# Side-chain chemistry at the interface between a minibinder and a Bacteroides endonuclease

The site examined on this Bacteroides endonuclease posed a problem of mixed chemistry. It combined helical surface, a strand and loops, with hydrophobic side chains lying close to charged groups and backbone amides. A binder had to cover the nonpolar surface without depriving the polar groups of the partners they would otherwise find in water. All structures and binding outcomes described here were computed predictions, and none was measured.

Target sequence: MKDKDFKRLEHKYKNYRKYSDGKEIAYGYRPDYVLYQEKEYIIFEFESGSSRKTFVGDMIKAAHFLRNERSGILVLVISLTEKVRDIASIAAHLRPYFEWVKNITKLNKIYIIDINAYYNGQRTLEVELPEFLEQVVMID

Starting sequence of the 66-residue minibinder: QSSASSEEDDAEVEREAREFRRRARARGLRGSAEERRYARLLYSYRGSKSPEMKAVLRRLMRRYAQ

Backbone model:
């Protein structure tokens, strides 16, 4: 799946509305998709063939955006490869850095999910519903 | 809520997880999709600092452990 295809999916969280689908929402920050309601944001990043440094970067940028009056959740949607098959290892890598950024920002939670679990070719799973929660690893 | 109540819940979850793993091994289902889903839920449960999320995750795990 390409970034353009991901941005065209219907991403769902309660009654939140689309805030962006890849446009710059702060200086130098262009997450793939963002839902929001009032001051609560759900930020989606799709990563294919990406390194652990990329996931840390996604987290840091999201945490930096989610400051002052903005708060929310980061959803990392990963295209797993034959070599990288374990979203739990990604979560373990992020956790010590999450503990730092959580203390000084309002990034409250990270979900990590395999794209093939998130999107079945017809629909995406709605964030935080039971079927979504069974497919993710969560950090909060 | 009190720490003692949370500790009792955590201890019970760990017992349930051991039982699930024992049953999966006895059935030759190690590495199954079901076992991997359970392991992810357990990982998230163990690391969570939210009582509300822990309760949700536990409810989901119980669907597999019973």
């Amino acid at each position: 799946m390409k970034d353009k295809d991901f941005k065209r999916l219907e991403h769902k969280y309660k009654n939140y509305r689309k805030y962006s689908d890849g446009k710059e929402i702060a200086y130098g920050y262009r997450p793939d998709y963002v839902l929001y309601q009032e001051k609560e944001y759900i930020i989606f990043e799709f990563e294919s063939g990406s390194s652990r440094k990329t996931f840390v970067g996604d987290m840091i940028k999201a945490a930096h955006f989610l400051r002052n009056e903005r708060s929310g959740i980061l959803v990392l949607v990963i295209s797993l490869t034959e070599k990288v098959r374990d979203i739990a290892s990604i979560a373990a890598h992020l956790r010590p850095y999450f503990e730092w950024v959580k203390n000084i920002t309002k990034l409250n939670k990270i979900y990590i999910i395999d794209i093939n679990a998130y999107y079945n070719g017809q629909r995406t799973l709605e964030v935080e519903l039971p079927e979504f929660l069974e497919q993710v690893v969560m950090i909060d | 809520q009190s720490s003692a109540s949370s500790e009792e819940d955590d201890a019970e979850v760990e017992r349930e997880a051991r039982e699930f793993r024992r049953r999966a091994r006895a059935r030759g289902l190690r590495g199954s999709a079901e076992e991997r889903r359970y392991a992810r839920l357990l990982y998230s449960y163990r690391g969570s600092k939210s009582p509300e999320m822990k309760a949700v995750l536990r409810r989901l795990m119980r669907r597999y452990a019973q």

In the starting model, the binder's helix 2 lay against the target's Ile87, Ala91, Val137 and Met138, the following loop met the target's Asp140, and helix 3 reached the target's Pro130, Leu133, Glu134 and Met138. Throughout, residues numbered up to 66 belong to the binder and higher numbers to the target. At each step, a script changed the parent sequence, meaning the best design up to that point, and the variant was compared with that parent.

## The contacts with Arg95 and Pro130

The first step made G47T in helix 2, where the glycine backbone had hydrogen-bonded to the target's Arg95. The change appeared to impair predicted binding and was dropped. Threonine only grazed Arg95, Met138 and Asp140, and the hydrogen bond was gone, although the binder's Arg37 gained contact with Glu134. A β-branched side chain probably fitted poorly where the helix approached the target so closely.

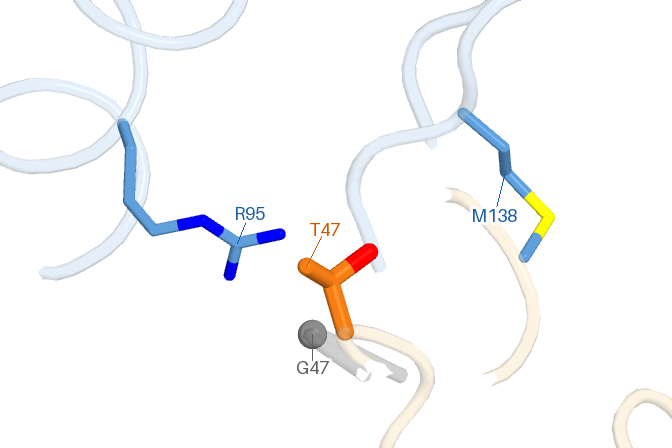
G47T near the target's Arg95 and Met138, with the old side chain in gray, the new one in orange and target residues in blue, as in all close-ups. In every panel, a dashed line is a polar contact in that particular model; the description keeps to bonds found in a majority of the models.

L60Y replaced a helix 3 leucine that had rested against the target's Pro130 and Leu133. The predicted result was a large setback, and the parent was kept. The variant could not be placed reliably on the target. Tyrosine's length and polar hydroxyl may have been hard to accommodate on this nonpolar patch.

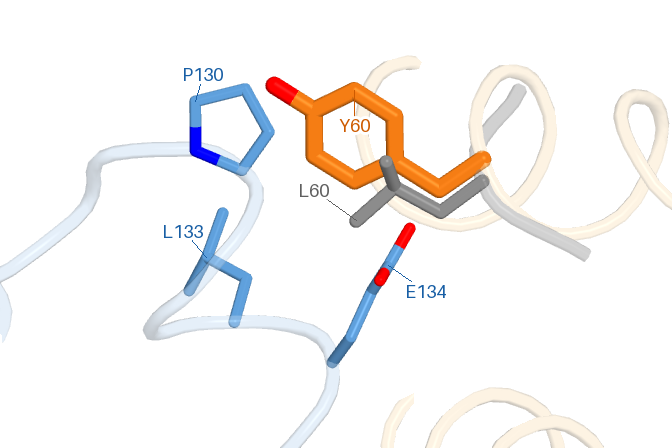
L60Y beside the target's Pro130, Leu133 and Glu134.

## Helix 2 and the target's strand

Y43F/K49T changed a tyrosine that had lain against Ala91 and Val137, and a loop lysine whose backbone had hydrogen-bonded to Asp140. With both in the sequence, affinity was predicted to be higher, and the variant became the parent. Phe43 kept the tyrosine's contacts and added Ala88, while Thr49 kept the backbone bond. Phenylalanine suited such nonpolar neighbors, and threonine may have restrained the loop, but this step could not apportion the credit.

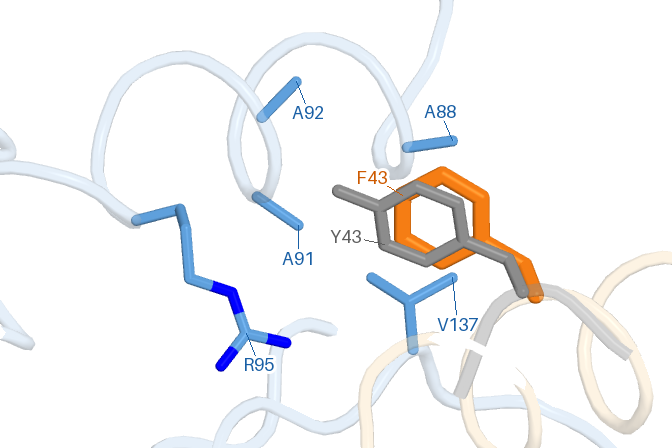
Y43F among the target's Ala88, Ala91, Ala92, Arg95 and Val137.

S44N altered a helix 2 serine that had touched Met138 and hydrogen-bonded to its backbone. The change appeared to improve modelled binding and was carried forward. Asn44 bonded to the backbones of both Val136 and Met138 and lay against Val137 and Met138. Its amide, both a donor and an acceptor, probably matched the strand's edge more fully than a hydroxyl had. Elsewhere, Thr49 gained a bond to the Asp140 backbone and Tyr64 bonded to Glu134, while Arg40 lost its bonds to Glu134 and Gln135.

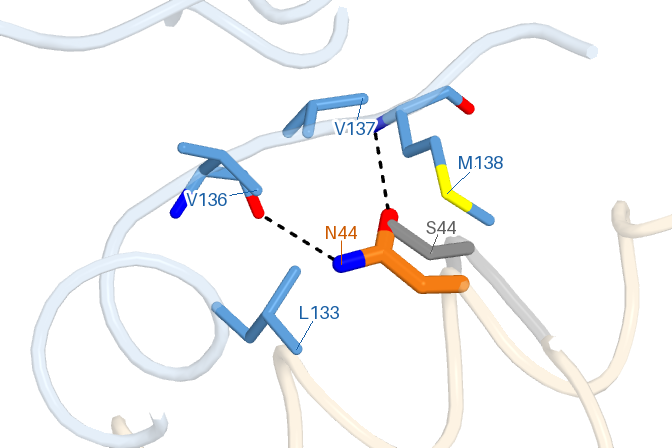
S44N alongside the target's Leu133, Val136, Val137 and Met138.

## The loop and the surroundings of Asp140

S50N exchanged a loop serine that had only brushed Asp140. In the prediction this was a neutral change, and it was not retained. Asparagine stayed equally peripheral, although Phe43 regained a contact with Ala88 that came and went between models. Position 50 probably lay too far out to distinguish these small polar residues.

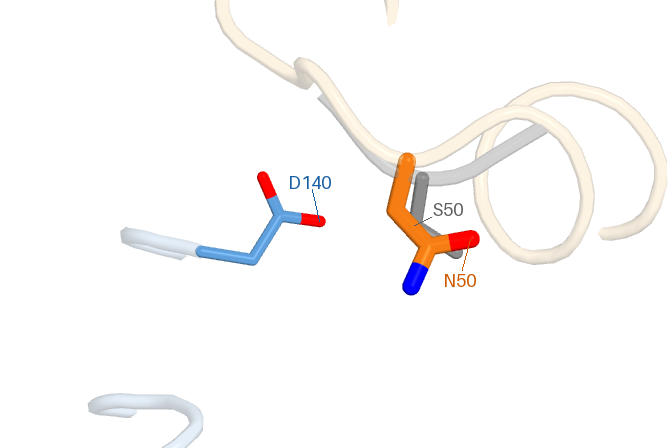
S50N near the target's Asp140.

M53Y replaced the helix 3 methionine that had leaned on the target's Met138. Once tyrosine was present, expected affinity was far lower, and the parent stood. No dependable bound arrangement emerged. A rigid ring presumably could not follow a surface to which the slender, flexible methionine had adapted.

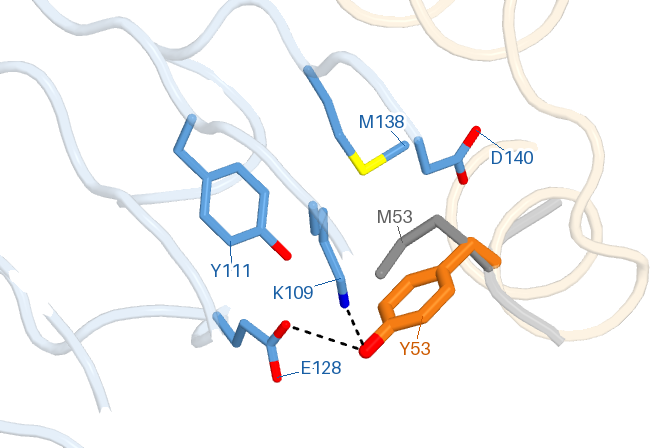
M53Y with the target's Lys109, Tyr111, Glu128, Met138 and Asp140.

S48N changed the loop serine that had hydrogen-bonded to Asp140. It appeared to impair predicted binding severely and was discarded. Asn48 scarcely reached the aspartate, and neighboring Thr49 lost its bonds to that residue too. A salt bridge gained between Arg63 and Glu134 did not compensate. The short hydroxyl had probably held the loop at the distance needed for all these bonds, so the same substitution that helped at position 44 was costly here.

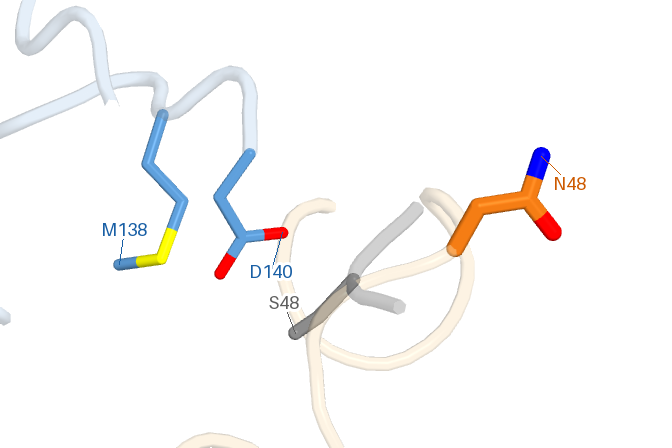
S48N next to the target's Met138 and Asp140.

## The patch around Leu133 and Glu134

R37I/L41Y changed two helix 2 residues that had both contacted Glu134, the arginine also forming a salt bridge with it. The pair amounted to a predicted setback and was not adopted. Ile37 still touched Glu134 but could not pair with its charge, while Tyr41 contacted Leu133 and Glu134 and bonded to the Pro130 backbone. Met53 gained Lys109, but Arg40 left Ile87 and Tyr64 lost its bond to Glu134. Reduced polar pairing with the glutamate was a plausible cause, though neither change was tested alone.

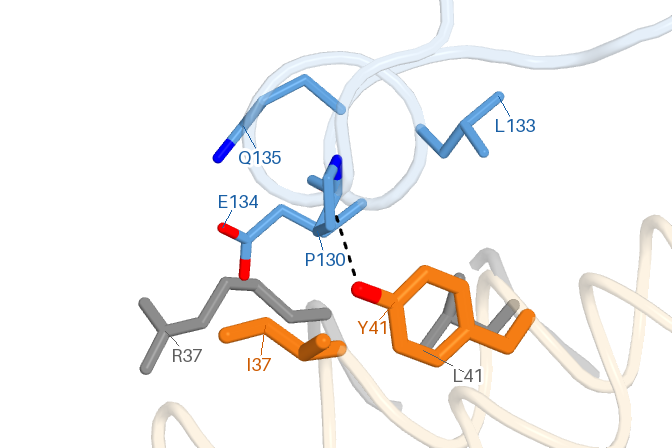
R37I/L41Y with the target's Pro130, Leu133, Glu134 and Gln135.

N44Y/L60P replaced both the asparagine bonded to the Val136 and Met138 backbones and the leucine covering Pro130 and Leu133. With these changes, computed affinity was much lower, and the parent was kept. The model found no credible placement for the variant. Either change could have been responsible, since tyrosine removed the amide facing the strand and proline was likely to distort helix 3.

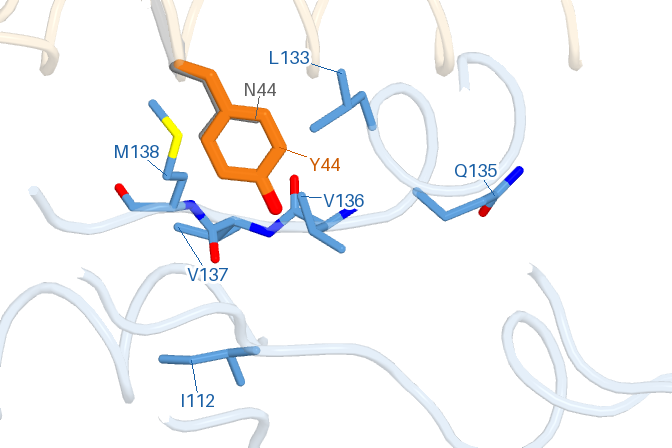
N44Y, with the variant laid onto the earlier design's pose, near the target's Leu133, Val136, Val137 and Met138.

L60F returned to the leucine over Pro130 and Leu133. It appeared to have little effect on predicted binding and was not carried forward. Phe60 covered the same residues, Leu41 and Asn44 gained contacts with Leu133, and Arg40 exchanged Ile87 for Gln135. A ring was therefore tolerated, suggesting that the hydroxyl had been the difficulty in L60Y, although that change had been made in an earlier parent.

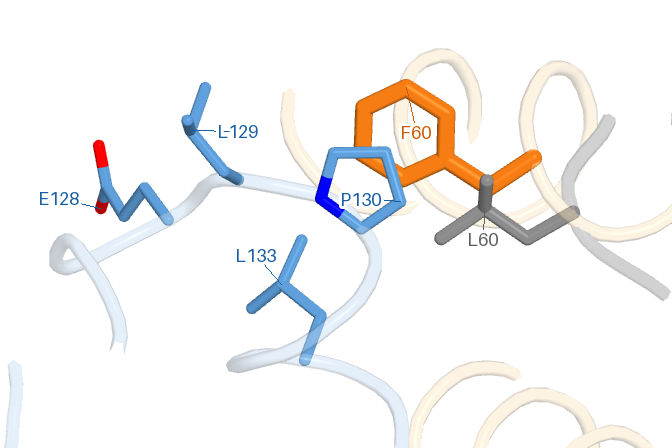
L60F against the target's Glu128, Leu129, Pro130 and Leu133.

## Around Arg95, Met138 and Ile87

G47A added a methyl group to the glycine, which in this parent only skimmed Arg95 and Asp140. The computed outcome was neutral, so glycine remained. Alanine made slight contact with Arg95 alone. Together with G47T, this suggested room for a methyl group but not for a branched side chain.

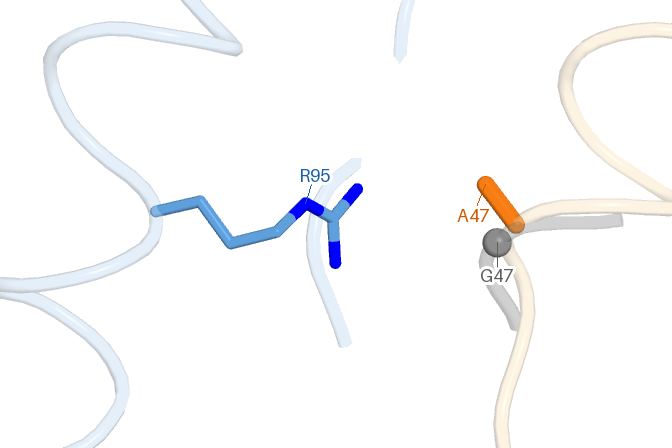
G47A near the target's Arg95.

M53K put lysine in place of the methionine that contacted Met138. With lysine present, predicted affinity fell sharply, and the change was rejected. The complex could not be modelled with confidence. Lysine is flexible and unbranched like methionine, so its charge was the likelier problem, perhaps aggravated by the target's nearby Lys109. Both replacements at this position pointed to a need for a side chain that was slim as well as nonpolar.

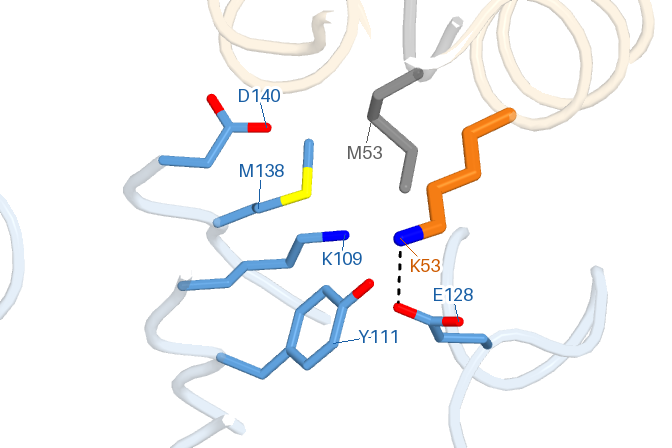
M53K with the target's Lys109, Tyr111, Glu128, Met138 and Asp140.

R40K shortened a helix 2 arginine that had stretched across Ile87, Glu134, Val136 and Val137. The change appeared to leave modelled binding about the same, and arginine was kept. Lys40 touched only Gln135. The arginine's broad contacts thus seemed to contribute less than their extent implied.

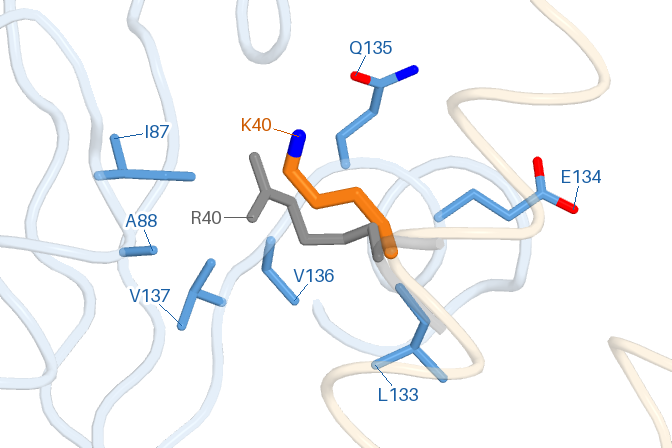
R40K near the target's Ile87 and the stretch from Leu133 to Val137.

## Helix 3 and the aromatic positions

L60F/R63N changed the leucine over Pro130 and Leu133 together with an arginine that had only glancing contact with Pro130. The prediction was a setback, and the parent stayed. Phe60 kept the leucine's contacts, and Leu41 and Met53 gained Leu133, but Asn63 had no stable target partner. Because L60F alone had been neutral, R63N was the likelier cause. Arg63 had paired with Glu134 in some models, and asparagine both removed that charge and was less suited to a helix.

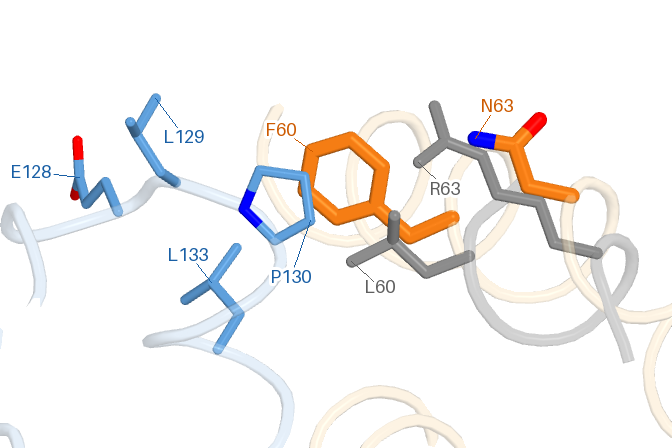
L60F/R63N, with the target's Glu128, Leu129, Pro130 and Leu133 drawn.

F43Y restored the original tyrosine where phenylalanine lay against Val137. With the hydroxyl back, expected affinity was essentially unchanged, and Phe43 was retained. Tyr43 made the same contact, so either ring seemed acceptable. This hinted that K49T had supplied the earlier gain from Y43F/K49T, although Asn44 had since altered the context.

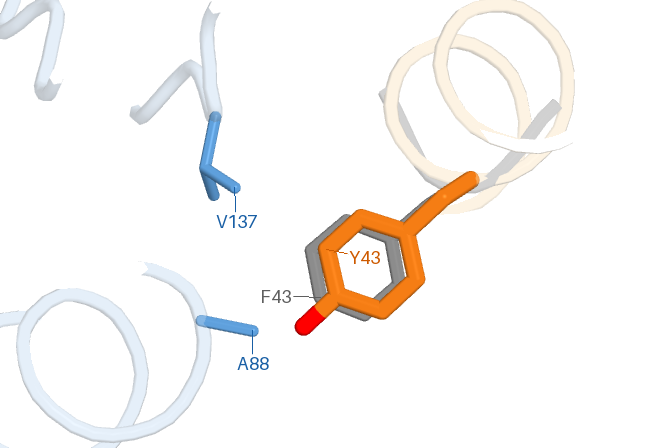
F43Y beside the target's Ala88 and Val137.

L60F/Y64I changed the leucine over Pro130 and Leu133 along with a helix 3 tyrosine that had touched and hydrogen-bonded to Glu134. The pair appeared to have no appreciable effect on predicted binding and was not kept. Phe60 held the patch and Leu41 gained Leu133, while Ile64 hardly met Glu134. The tyrosine's hydrogen bond therefore seemed dispensable.

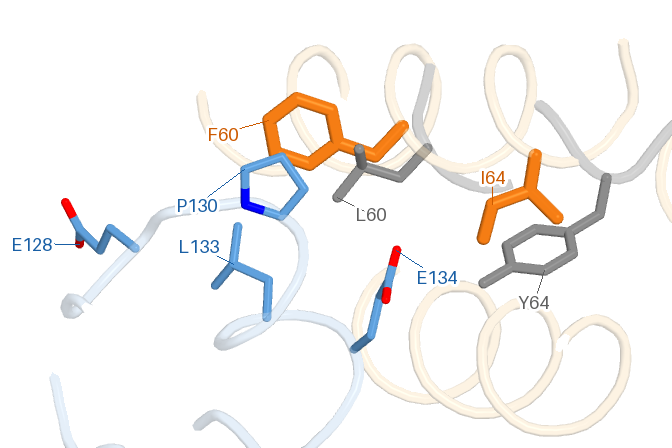
L60F/Y64I with the target's Glu128, Pro130, Leu133 and Glu134.

Y64L replaced the same Glu134-bonded tyrosine, leaving position 60 alone. The predicted result was an improvement, and the variant became the parent. Leu64 made only marginal contact with Glu134, and Phe43 again reached Ala88. These contacts did not readily explain the gain. Leucine favors helices more than tyrosine or isoleucine does, so it may have steadied helix 3.

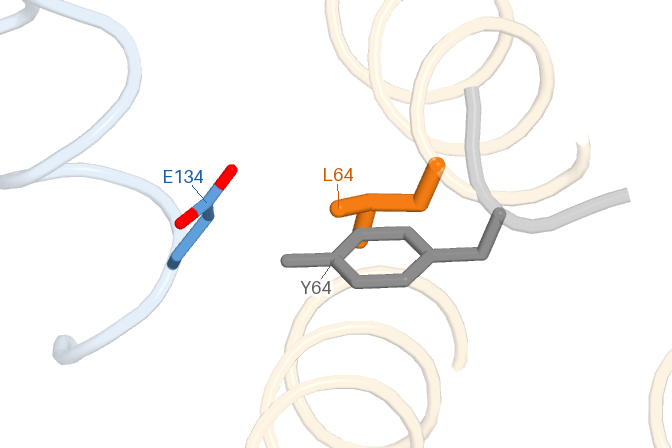
Y64L near the target's Glu134.

## The interface as a whole

The best design carried Y43F/S44N/K49T/Y64L. Its interface was modelled with confidence, and its predicted binding was far better than that of the starting design.

Final sequence: QSSASSEEDDAEVEREAREFRRRARARGLRGSAEERRYARLLFNYRGSTSPEMKAVLRRLMRRLAQ

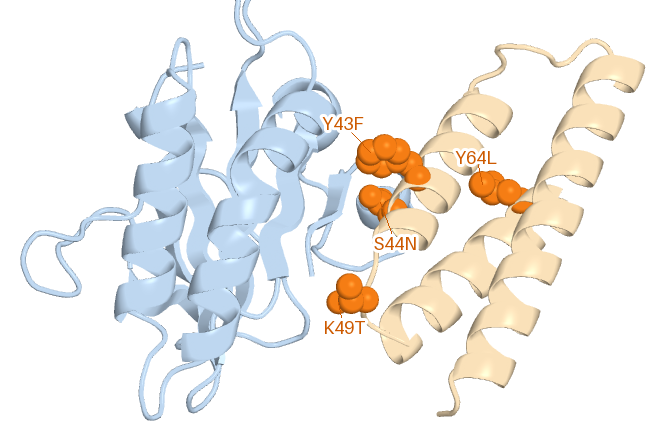
The final complex, with the target in pale blue, the binder in pale orange and the side chains that differ from the start as orange spheres.

The predictions favored a binder that met the target's backbone and Asp140 with compact polar groups. Asparagine at position 44 bridged the backbones of Val136 and Met138, while Ser48 and the backbone of Thr49 held Asp140. Position 47, facing Arg95, suited glycine or alanine.

Around these bonds, the predictions favored closely fitted hydrophobic side chains: methionine at position 53 against Met138, leucine or phenylalanine at 60 over Pro130 and Leu133, and phenylalanine or tyrosine at 43 against Val137. Near Glu134, they supported keeping Arg37, Leu41 and Arg63, although the evidence came from paired changes, and preferred leucine to tyrosine at 64. Position 40 accepted lysine and position 50 accepted asparagine.

The changes to avoid, according to the predictions, were threonine at position 47, asparagine at 48, tyrosine or lysine at 53, tyrosine at 60, and the combination of tyrosine at 44 with proline at 60. At the closely fitted positions, added bulk or misplaced polarity generally lowered predicted binding.